# Minibinder variants against FixH

The target is the nitrogen fixation protein FixH from Streptosporangium saharense, possibly a single domain of it. The site consists mostly of strands and their neighbouring loops, and the binder is a helical protein of 88 residues.

Target sequence: MKRRGTWAAGCAAVLAGAVLWLLWPGGGSEPTVLRSGTEHYRVRLTVERSGTGPVTIDVADLRGRPVTLRSVTVEPVMTNMGHALEPVTTVAQGPGRYRAERLALPMGGAWALTVLMHGPEGTDRATFPVLVAG

Starting binder: MTPREQFKEYLKQTISQIFPDVKDKKAISDLAQYIIDQAPGIDTLDEFIAFFKKNAKKFLDRDFDPDDPANYEEAKQMFENAKRVLSE

Here is the predicted structure of the unmutated complex.
Amino acid sequence: MKRRGTWAAGCAAVLAGAVLWLLWPGGGSEPTVLRSGTEHYRVRLTVERSGTGPVTIDVADLRGRPVTLRSVTVEPVMTNMGHALEPVTTVAQGPGRYRAERLALPMGGAWALTVLMHGPEGTDRATFPVLVAG
Amino acid sequence: MTPREQFKEYLKQTISQIFPDVKDKKAISDLAQYIIDQAPGIDTLDEFIAFFKKNAKKFLDRDFDPDDPANYEEAKQMFENAKRVLSE
């Protein structure tokens, strides 16, 4: 029953979003939201702006329940050059929610964002195509 | 690369992920180019989804199911990126 207080803290992300919206000057781009699945997980990627910026990864099991993983990292690859950047380790934000405040995407073009989900039985990966405005 | 070339690479990557069993790289590239050529005349997401479904069957012999949320979100992103890149 005490988990309702935790869910109220989980609603803090919604309240923080509302505050940012109130302070944000108009004209920002819409977030990119994409979904994928792996052998063990359902994955949702949210990229909040085109280019370098925050990304959020929601990970659930195949029944839709949020999962706790050992780590979740994001490896950006610029697809036309084959250059992989250093993977960024996310920070757990609550059950099944992982966030990197700053994923570097320094050049415009086609990127592949590979999410590596390190669980107790091994690593799953999901790849998401993202177009960054130049 | 020009913005159109970057967009074509993005489209090829996206089409390959939607239809991972398609091995014909030429057909994927041809569909990507056809999207570039025709998308400026498409005004709504619903029109784009119907256009993509028809042409996935024509070019790749694959059925695109827009009721799958992953597919719908990919189609939405293709359409939004096309509006941004091709209307410049």

The site takes in target E30 to S36, T79 and N80, G108 to A112, and T127 to A133, which the binder faces with helices 1 and 4. All structures and binding changes here are computed from predicted interfaces, and none is measured. Target residues are marked as such, and all other positions belong to the binder.

## The middle of helix 4

Round 1 edits the starting binder with E to F at position 74 and Q to E at position 77. E74 rests against target P129, while Q77 lies on target T32 and L34 and hydrogen bonds to the threonine. Against the start, the variant is predicted to bind much more tightly, and it becomes the working design.

F74 spans target L34 and P129, E77 keeps the glutamine's contacts, and Q13 gains a hydrogen bond to target T79. Taking a carboxylate off a nonpolar patch plausibly helps, although this round cannot separate the edits.

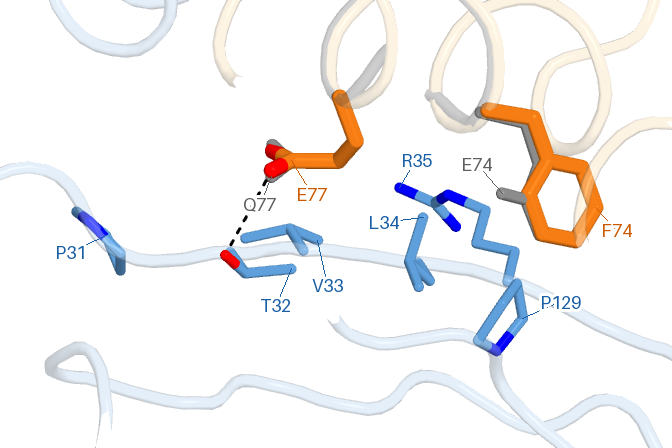
E to F at position 74 and Q to E at position 77 near target T32, L34 and P129, with old side chains gray, new ones orange and target residues blue. Throughout, dashed lines are the polar contacts of just the one model drawn; the text goes by what most predictions agree on, which may be fewer bonds.

## The N terminus and the start of helix 1

Round 2 makes Q to Y at position 6 and L to N at position 45. Q6 hydrogen bonds to the backbone of target G108 and leans on target G109; L45, in helix 3, has no lasting target contact. The pair is likely very detrimental to binding relative to the working design, and is dropped.

The binder adopts a different pose, with Y6 against target V77, T79 and A112. Losing the backbone bond could be responsible, as could disturbing the binder's fold at position 45.

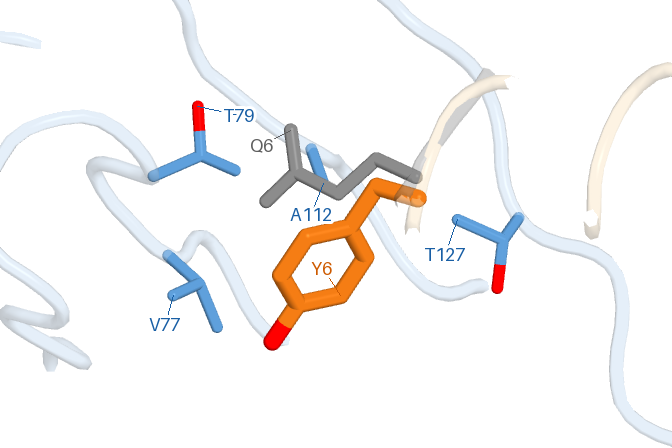
Q to Y at position 6 near target V77, T79 and A112, with the old binder laid onto the new pose.

Round 3 makes M to Y at position 1, where the methionine touches target N80. Predicted affinity turns out essentially unchanged, and M1 stays. The tyrosine meets the same residue, so a ring seems to add little at this end of the chain.

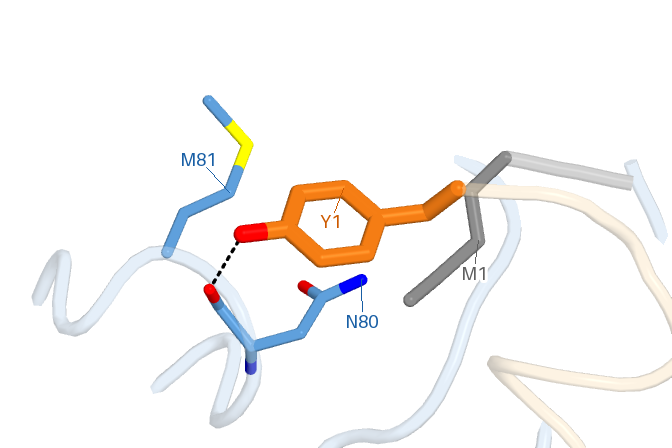
M to Y at position 1 beside target N80 and M81.

Round 4 makes Q to F at position 6 and Y to E at position 72. Q6 holds target G108 and G109, while Y72 makes no consistent contact across the interface. Compared with the working design, the variant is modelled as a far weaker binder and is set aside.

No reliable placement emerges. Phenylalanine cannot supply the glutamine's hydrogen bond, but losing Y72 might also unsettle the binder itself.

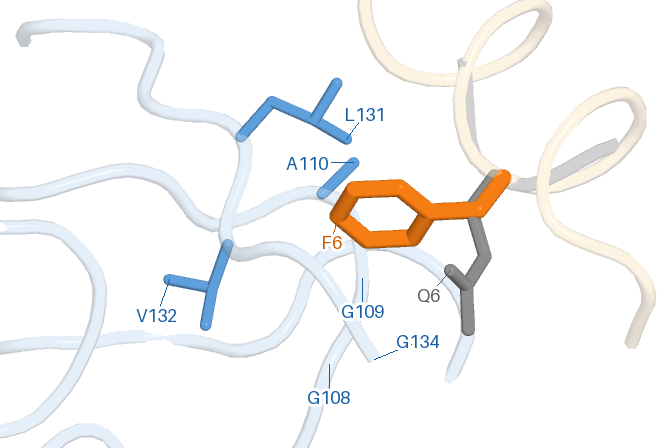
Q to F at position 6 near target G108, G109 and L131, with the variant laid onto the earlier pose.

## Both helices over the strands

Round 5 makes Q to S at position 13, T to L at position 14, E to L at position 73 and F to M at position 74. Q13 hydrogen bonds to target T79 and the backbone of target W111, and joins T14 and F74 around target P129. E73 lies along target V33 to R35, forming a salt bridge and a backbone hydrogen bond with that arginine. The set is expected to harm binding severely and is not kept.

The pose is uncertain. Polar anchors are replaced on both helices at once, a possible cause, but no single edit can be blamed.

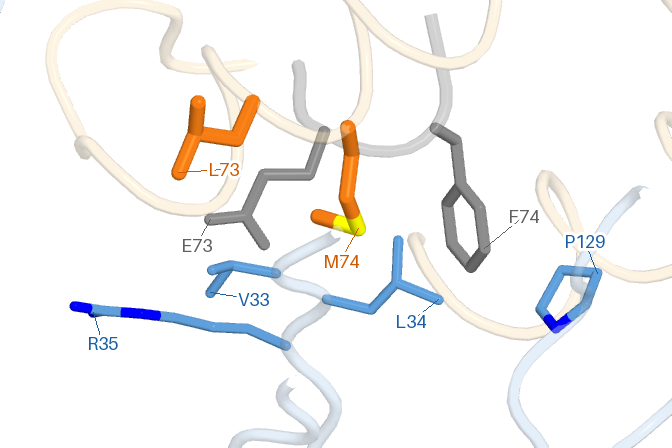
E to L at position 73 and F to M at position 74 near target L34, R35 and P129.

Round 6 makes E to F at position 9 and F to I at position 74. E9 only grazes target A110, and F74 covers target L34 and P129. Computed affinity comes out far lower, so the working design stands.

There is no dependable pose to explain this. An exposed aromatic ring or a beta-branched residue within a helix could each carry a cost.

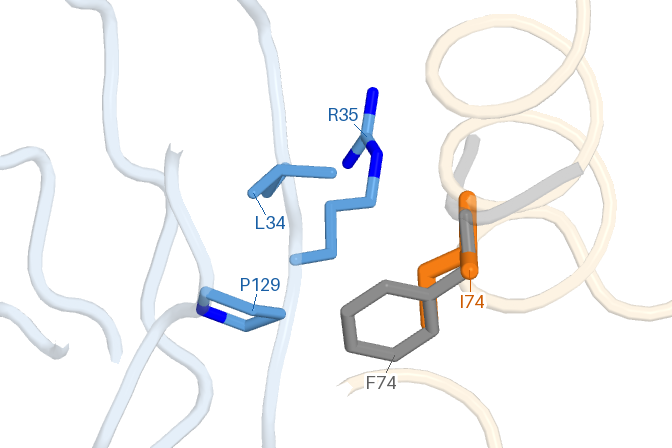
F to I at position 74 near target L34, R35 and P129, with the variant laid onto the earlier pose.

Round 7 makes Q to Y at position 13 and K to V at position 76. Q13 reaches target T79, W111 and P129, whereas K76 has no regular target partner. The variant is predicted to bind far more weakly than the working design and is discarded.

Its placement is unresolved. Tyrosine may be too bulky for the space the glutamine occupies, though valine could also weaken helix 4.

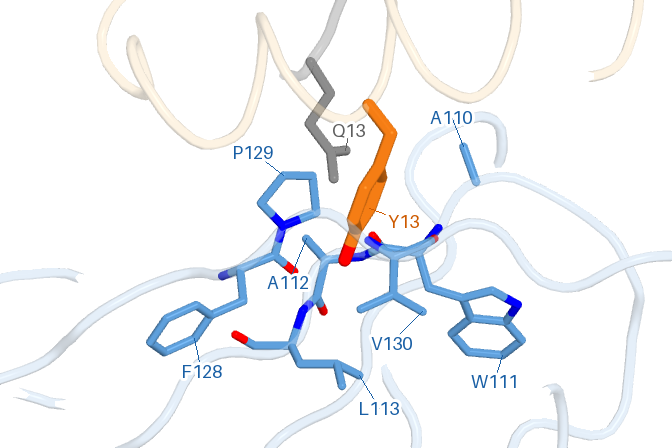
Q to Y at position 13 near target W111, A112 and P129, with the variant laid onto the earlier pose.

Round 8 makes Q to T at position 6 and Q to R at position 13. These glutamines hydrogen bond to the backbone of target G108 and W111, respectively. Together the edits are likely to be strongly detrimental to binding, and both glutamines stay.

The complex cannot be modelled with confidence. Threonine may be too short, and arginine too long, to reproduce the amides' bonds.

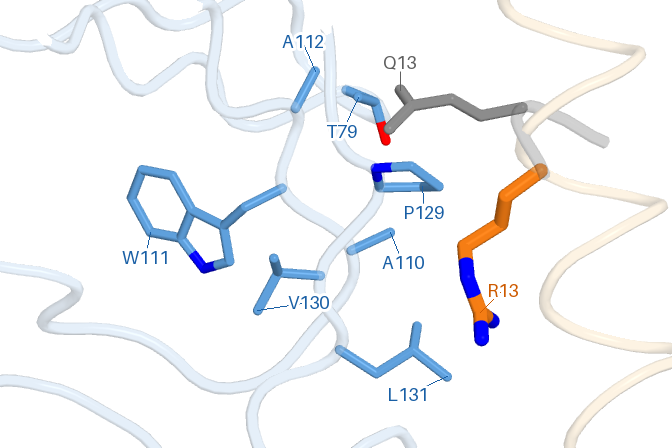
Q to R at position 13 near target T79, W111 and P129.

## Around target L34, R35 and L131

Round 9 makes E to S at position 73. The glutamate runs along target V33, L34 and R35, pairing with the arginine's charge and bonding to its backbone. Predicted affinity turns out higher, and S73 enters the working design.

Serine keeps the backbone bond and still touches target L34 and R35. Q17 gains contact with target T127, while A70 eases away from target R35. The salt bridge appears dispensable, perhaps because a small hydroxyl side chain sits against the strand at less cost in desolvation and flexibility.

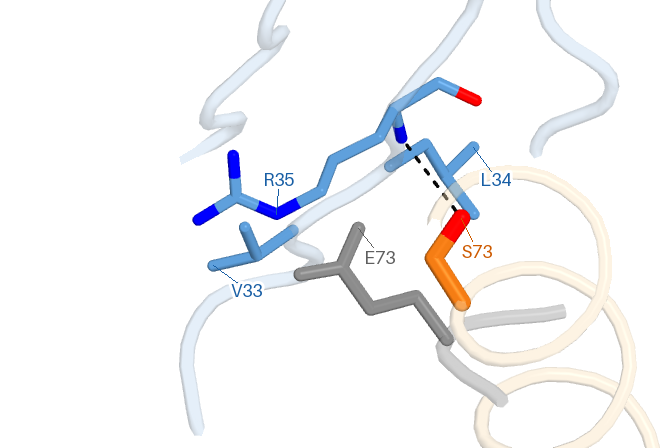
E to S at position 73 beside target V33, L34 and R35.

Round 10 makes F to N at position 74, where the ring sits on target L34 and P129. The variant and the working design are predicted to bind about equally, and F74 is retained.

N74 only brushes those residues, and Q17 loses a hydrogen bond to the backbone of target T127. These thinner contacts do not explain the tie, which suggests that the ring is not essential.

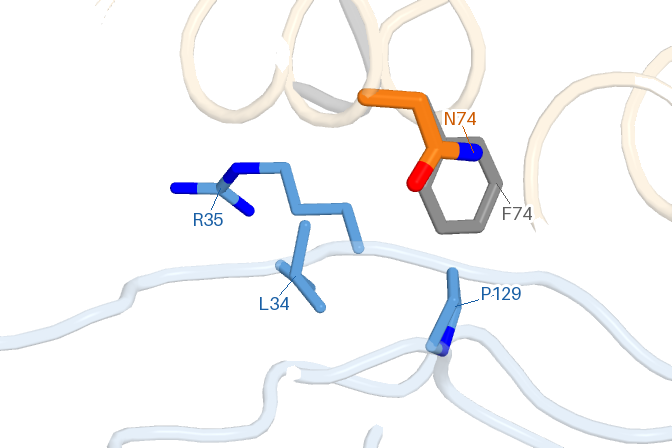
F to N at position 74 near target L34, R35 and P129.

Round 11 makes F to S at position 7 and N to L at position 81. F7 skims target L131, and N81 presses against it. Modelled affinity falls steeply, and neither edit is carried forward.

No trustworthy pose results. F7 may matter more for holding the binder together than for touching the target, or leucine may fit poorly at position 81.

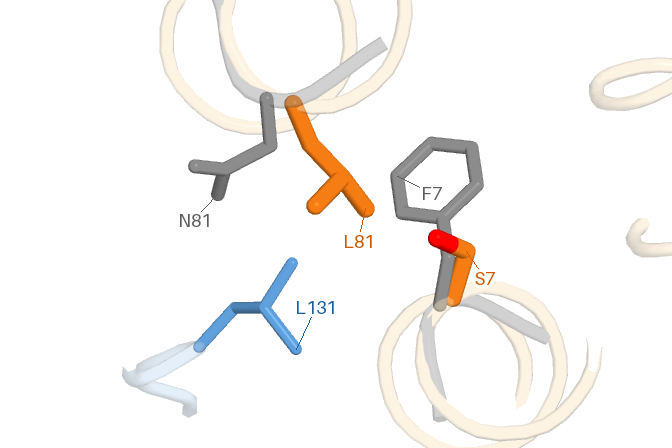
F to S at position 7 and N to L at position 81 near target L131, with the variant laid onto the earlier pose.

Round 12 makes E to V at position 9, T to W at position 14, A to Q at position 70 and S to E at position 73. E9 lightly touches target A110, as A70 does target R35 and S36. T14 rests on target P129, and S73 bonds to the backbone of target R35. The combination is expected to be very damaging to binding and is dropped.

Its contacts cannot be read reliably. Restoring E73 reverses a favorable edit, and tryptophan may crowd the proline, but their shares are unknown.

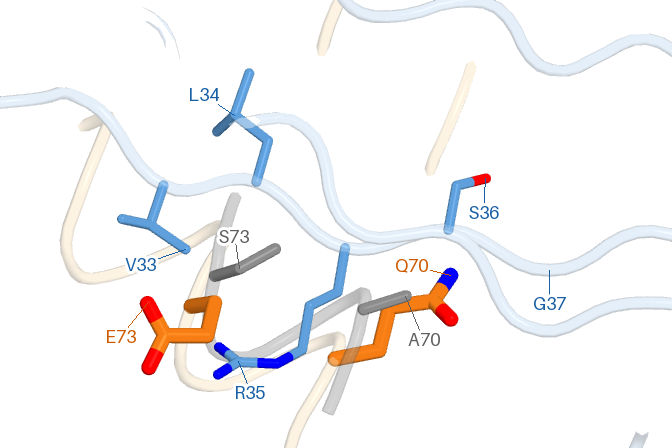
A to Q at position 70 and S to E at position 73 near target L34, R35 and S36.

Round 13 makes P to D at position 69, where the proline just reaches target R35. Set against the working design, the variant has about the same predicted binding, so P69 remains. D69 makes fuller contact with the arginine but forms no salt bridge, and this rim may be too exposed to contribute much.

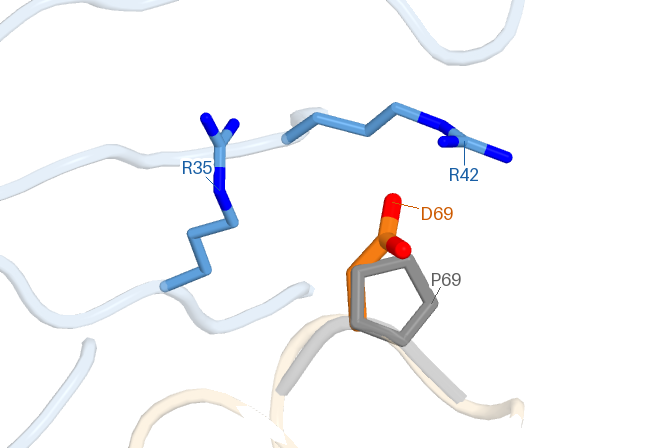
P to D at position 69 near target R35 and R42.

## The strands and their flanking loops

Round 14 makes F to L at position 7, Q to V at position 17, E to Q at position 77 and E to K at position 80. F7 grazes target L131, Q17 touches target T127 and bonds to its backbone, E77 lies on target T32 and L34, and E80 has no stable partner. The set is likely beneficial for binding, and the variant becomes the working design.

L7 stays marginal, V17 settles on target P129, Q77 hydrogen bonds to target T32, and K80 brushes target E30 and P31. Q13 loses its bond to the backbone of target W111. Nonpolar cover for the proline and less negative charge near target E30 are plausible reasons, though neither is isolated.

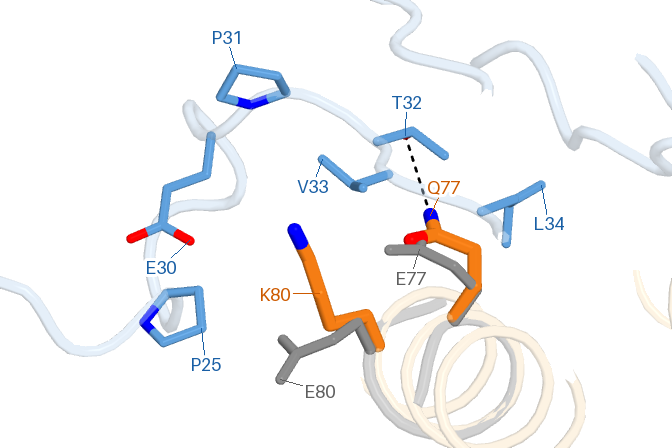
E to Q at position 77 and E to K at position 80 near target E30, P31, T32 and L34.

Round 15 makes Q to M at position 6 and K to W at position 80. Q6 bonds to the backbone of target G108, and K80 sits at the fringe of target E30 and P31. Computed affinity turns out lower, and the edits are left behind.

M6 lies against target G108 and G109 without the hydrogen bond, W80 finds no lasting contact, and Q77 loses its bond to target T32. The missing polar contacts probably matter, and either edit may contribute.

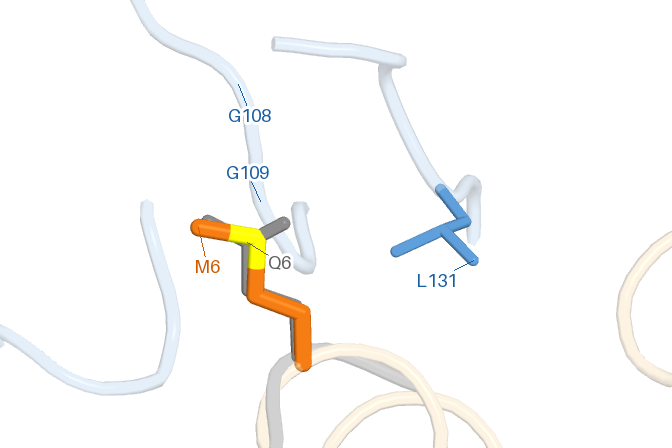
Q to M at position 6 near target G108, G109 and L131.

Round 16 makes only Q to R at position 6, replacing the amide that engages target G108 and G109. The variant is predicted to bind far more weakly than the working design, so Q6 stays.

R6 still touches target G109, but the bond to target G108 is gone. Q77 also loses its bond to target T32, while Q13 regains the backbone of target W111. This isolated edit suggests that the glycine loop prefers a neutral hydrogen-bonding group with glutamine's reach.

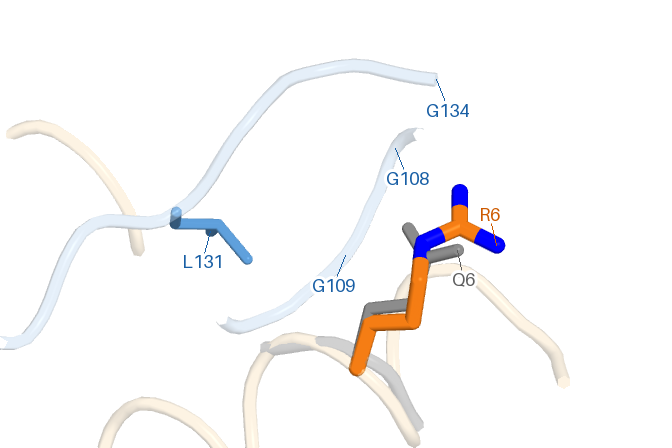
Q to R at position 6 near target G108, G109 and L131.

Round 17 makes A to L at position 70, F to V at position 74, Q to S at position 77 and K to R at position 80. A70 skims target R35 and S36, F74 covers target L34 and P129, Q77 bonds to target T32, and K80 grazes target E30 and P31. The edits are likely highly detrimental to binding and are not adopted.

L70 now rests on target R35 and S36, R80 forms a salt bridge with target E30, and Q13 bonds to the backbone of target W111. However, V74 and S77 scarcely reach the strands. The gains at the rim apparently cannot offset a looser centre.

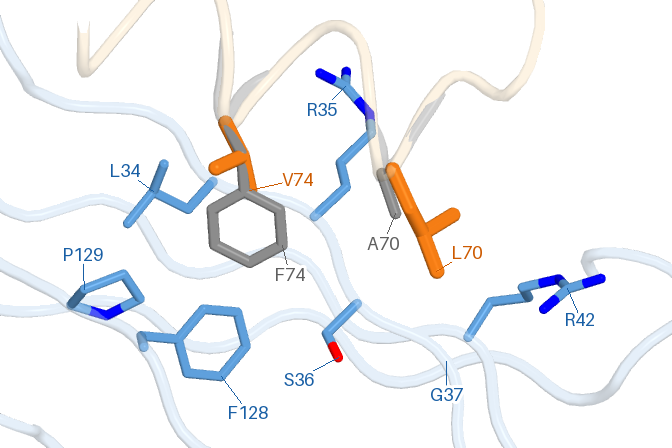
A to L at position 70 and F to V at position 74 near target L34, R35, S36 and P129.

## The whole interface

The best design overall comes from round 14. It differs from the start by L7, V17, S73, F74 and K80, has a confidently modelled interface, and is predicted to bind far more tightly.

Final binder: MTPREQLKEYLKQTISVIFPDVKDKKAISDLAQYIIDQAPGIDTLDEFIAFFKKNAKKFLDRDFDPDDPANYSFAKQMFKNAKRVLSE

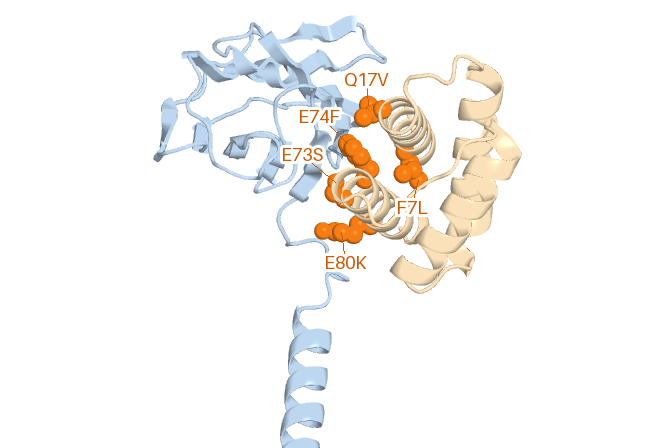
The final complex, with the target pale blue, the binder pale orange and side chains that differ from the start as orange spheres.

On helix 1, the predictions favor glutamine at position 6 to bond with the backbone of target G108. They also favor close cover of target P129 by Y10, Q13, T14 and V17. Y10 extends over target V130 and L131, although no edit tests it. Position 7 accepts leucine or phenylalanine and may need to stay hydrophobic.

On helix 4, they favor a small polar serine at position 73 against the backbone of target R35, with Q77 bonding to target T32 and N81 against target L131. Phenylalanine at position 74 bridges target L34 and P129, though asparagine does about as well. Less negative charge near target E30 may help.

The predictions argue most directly against arginine at position 6. From combined edits, they also caution against other replacements of Q6 or Q13, bulky residues at position 14, and shortening positions 74 and 77 together. Edits at the rim, at positions 1 and 69, bring no predicted gain.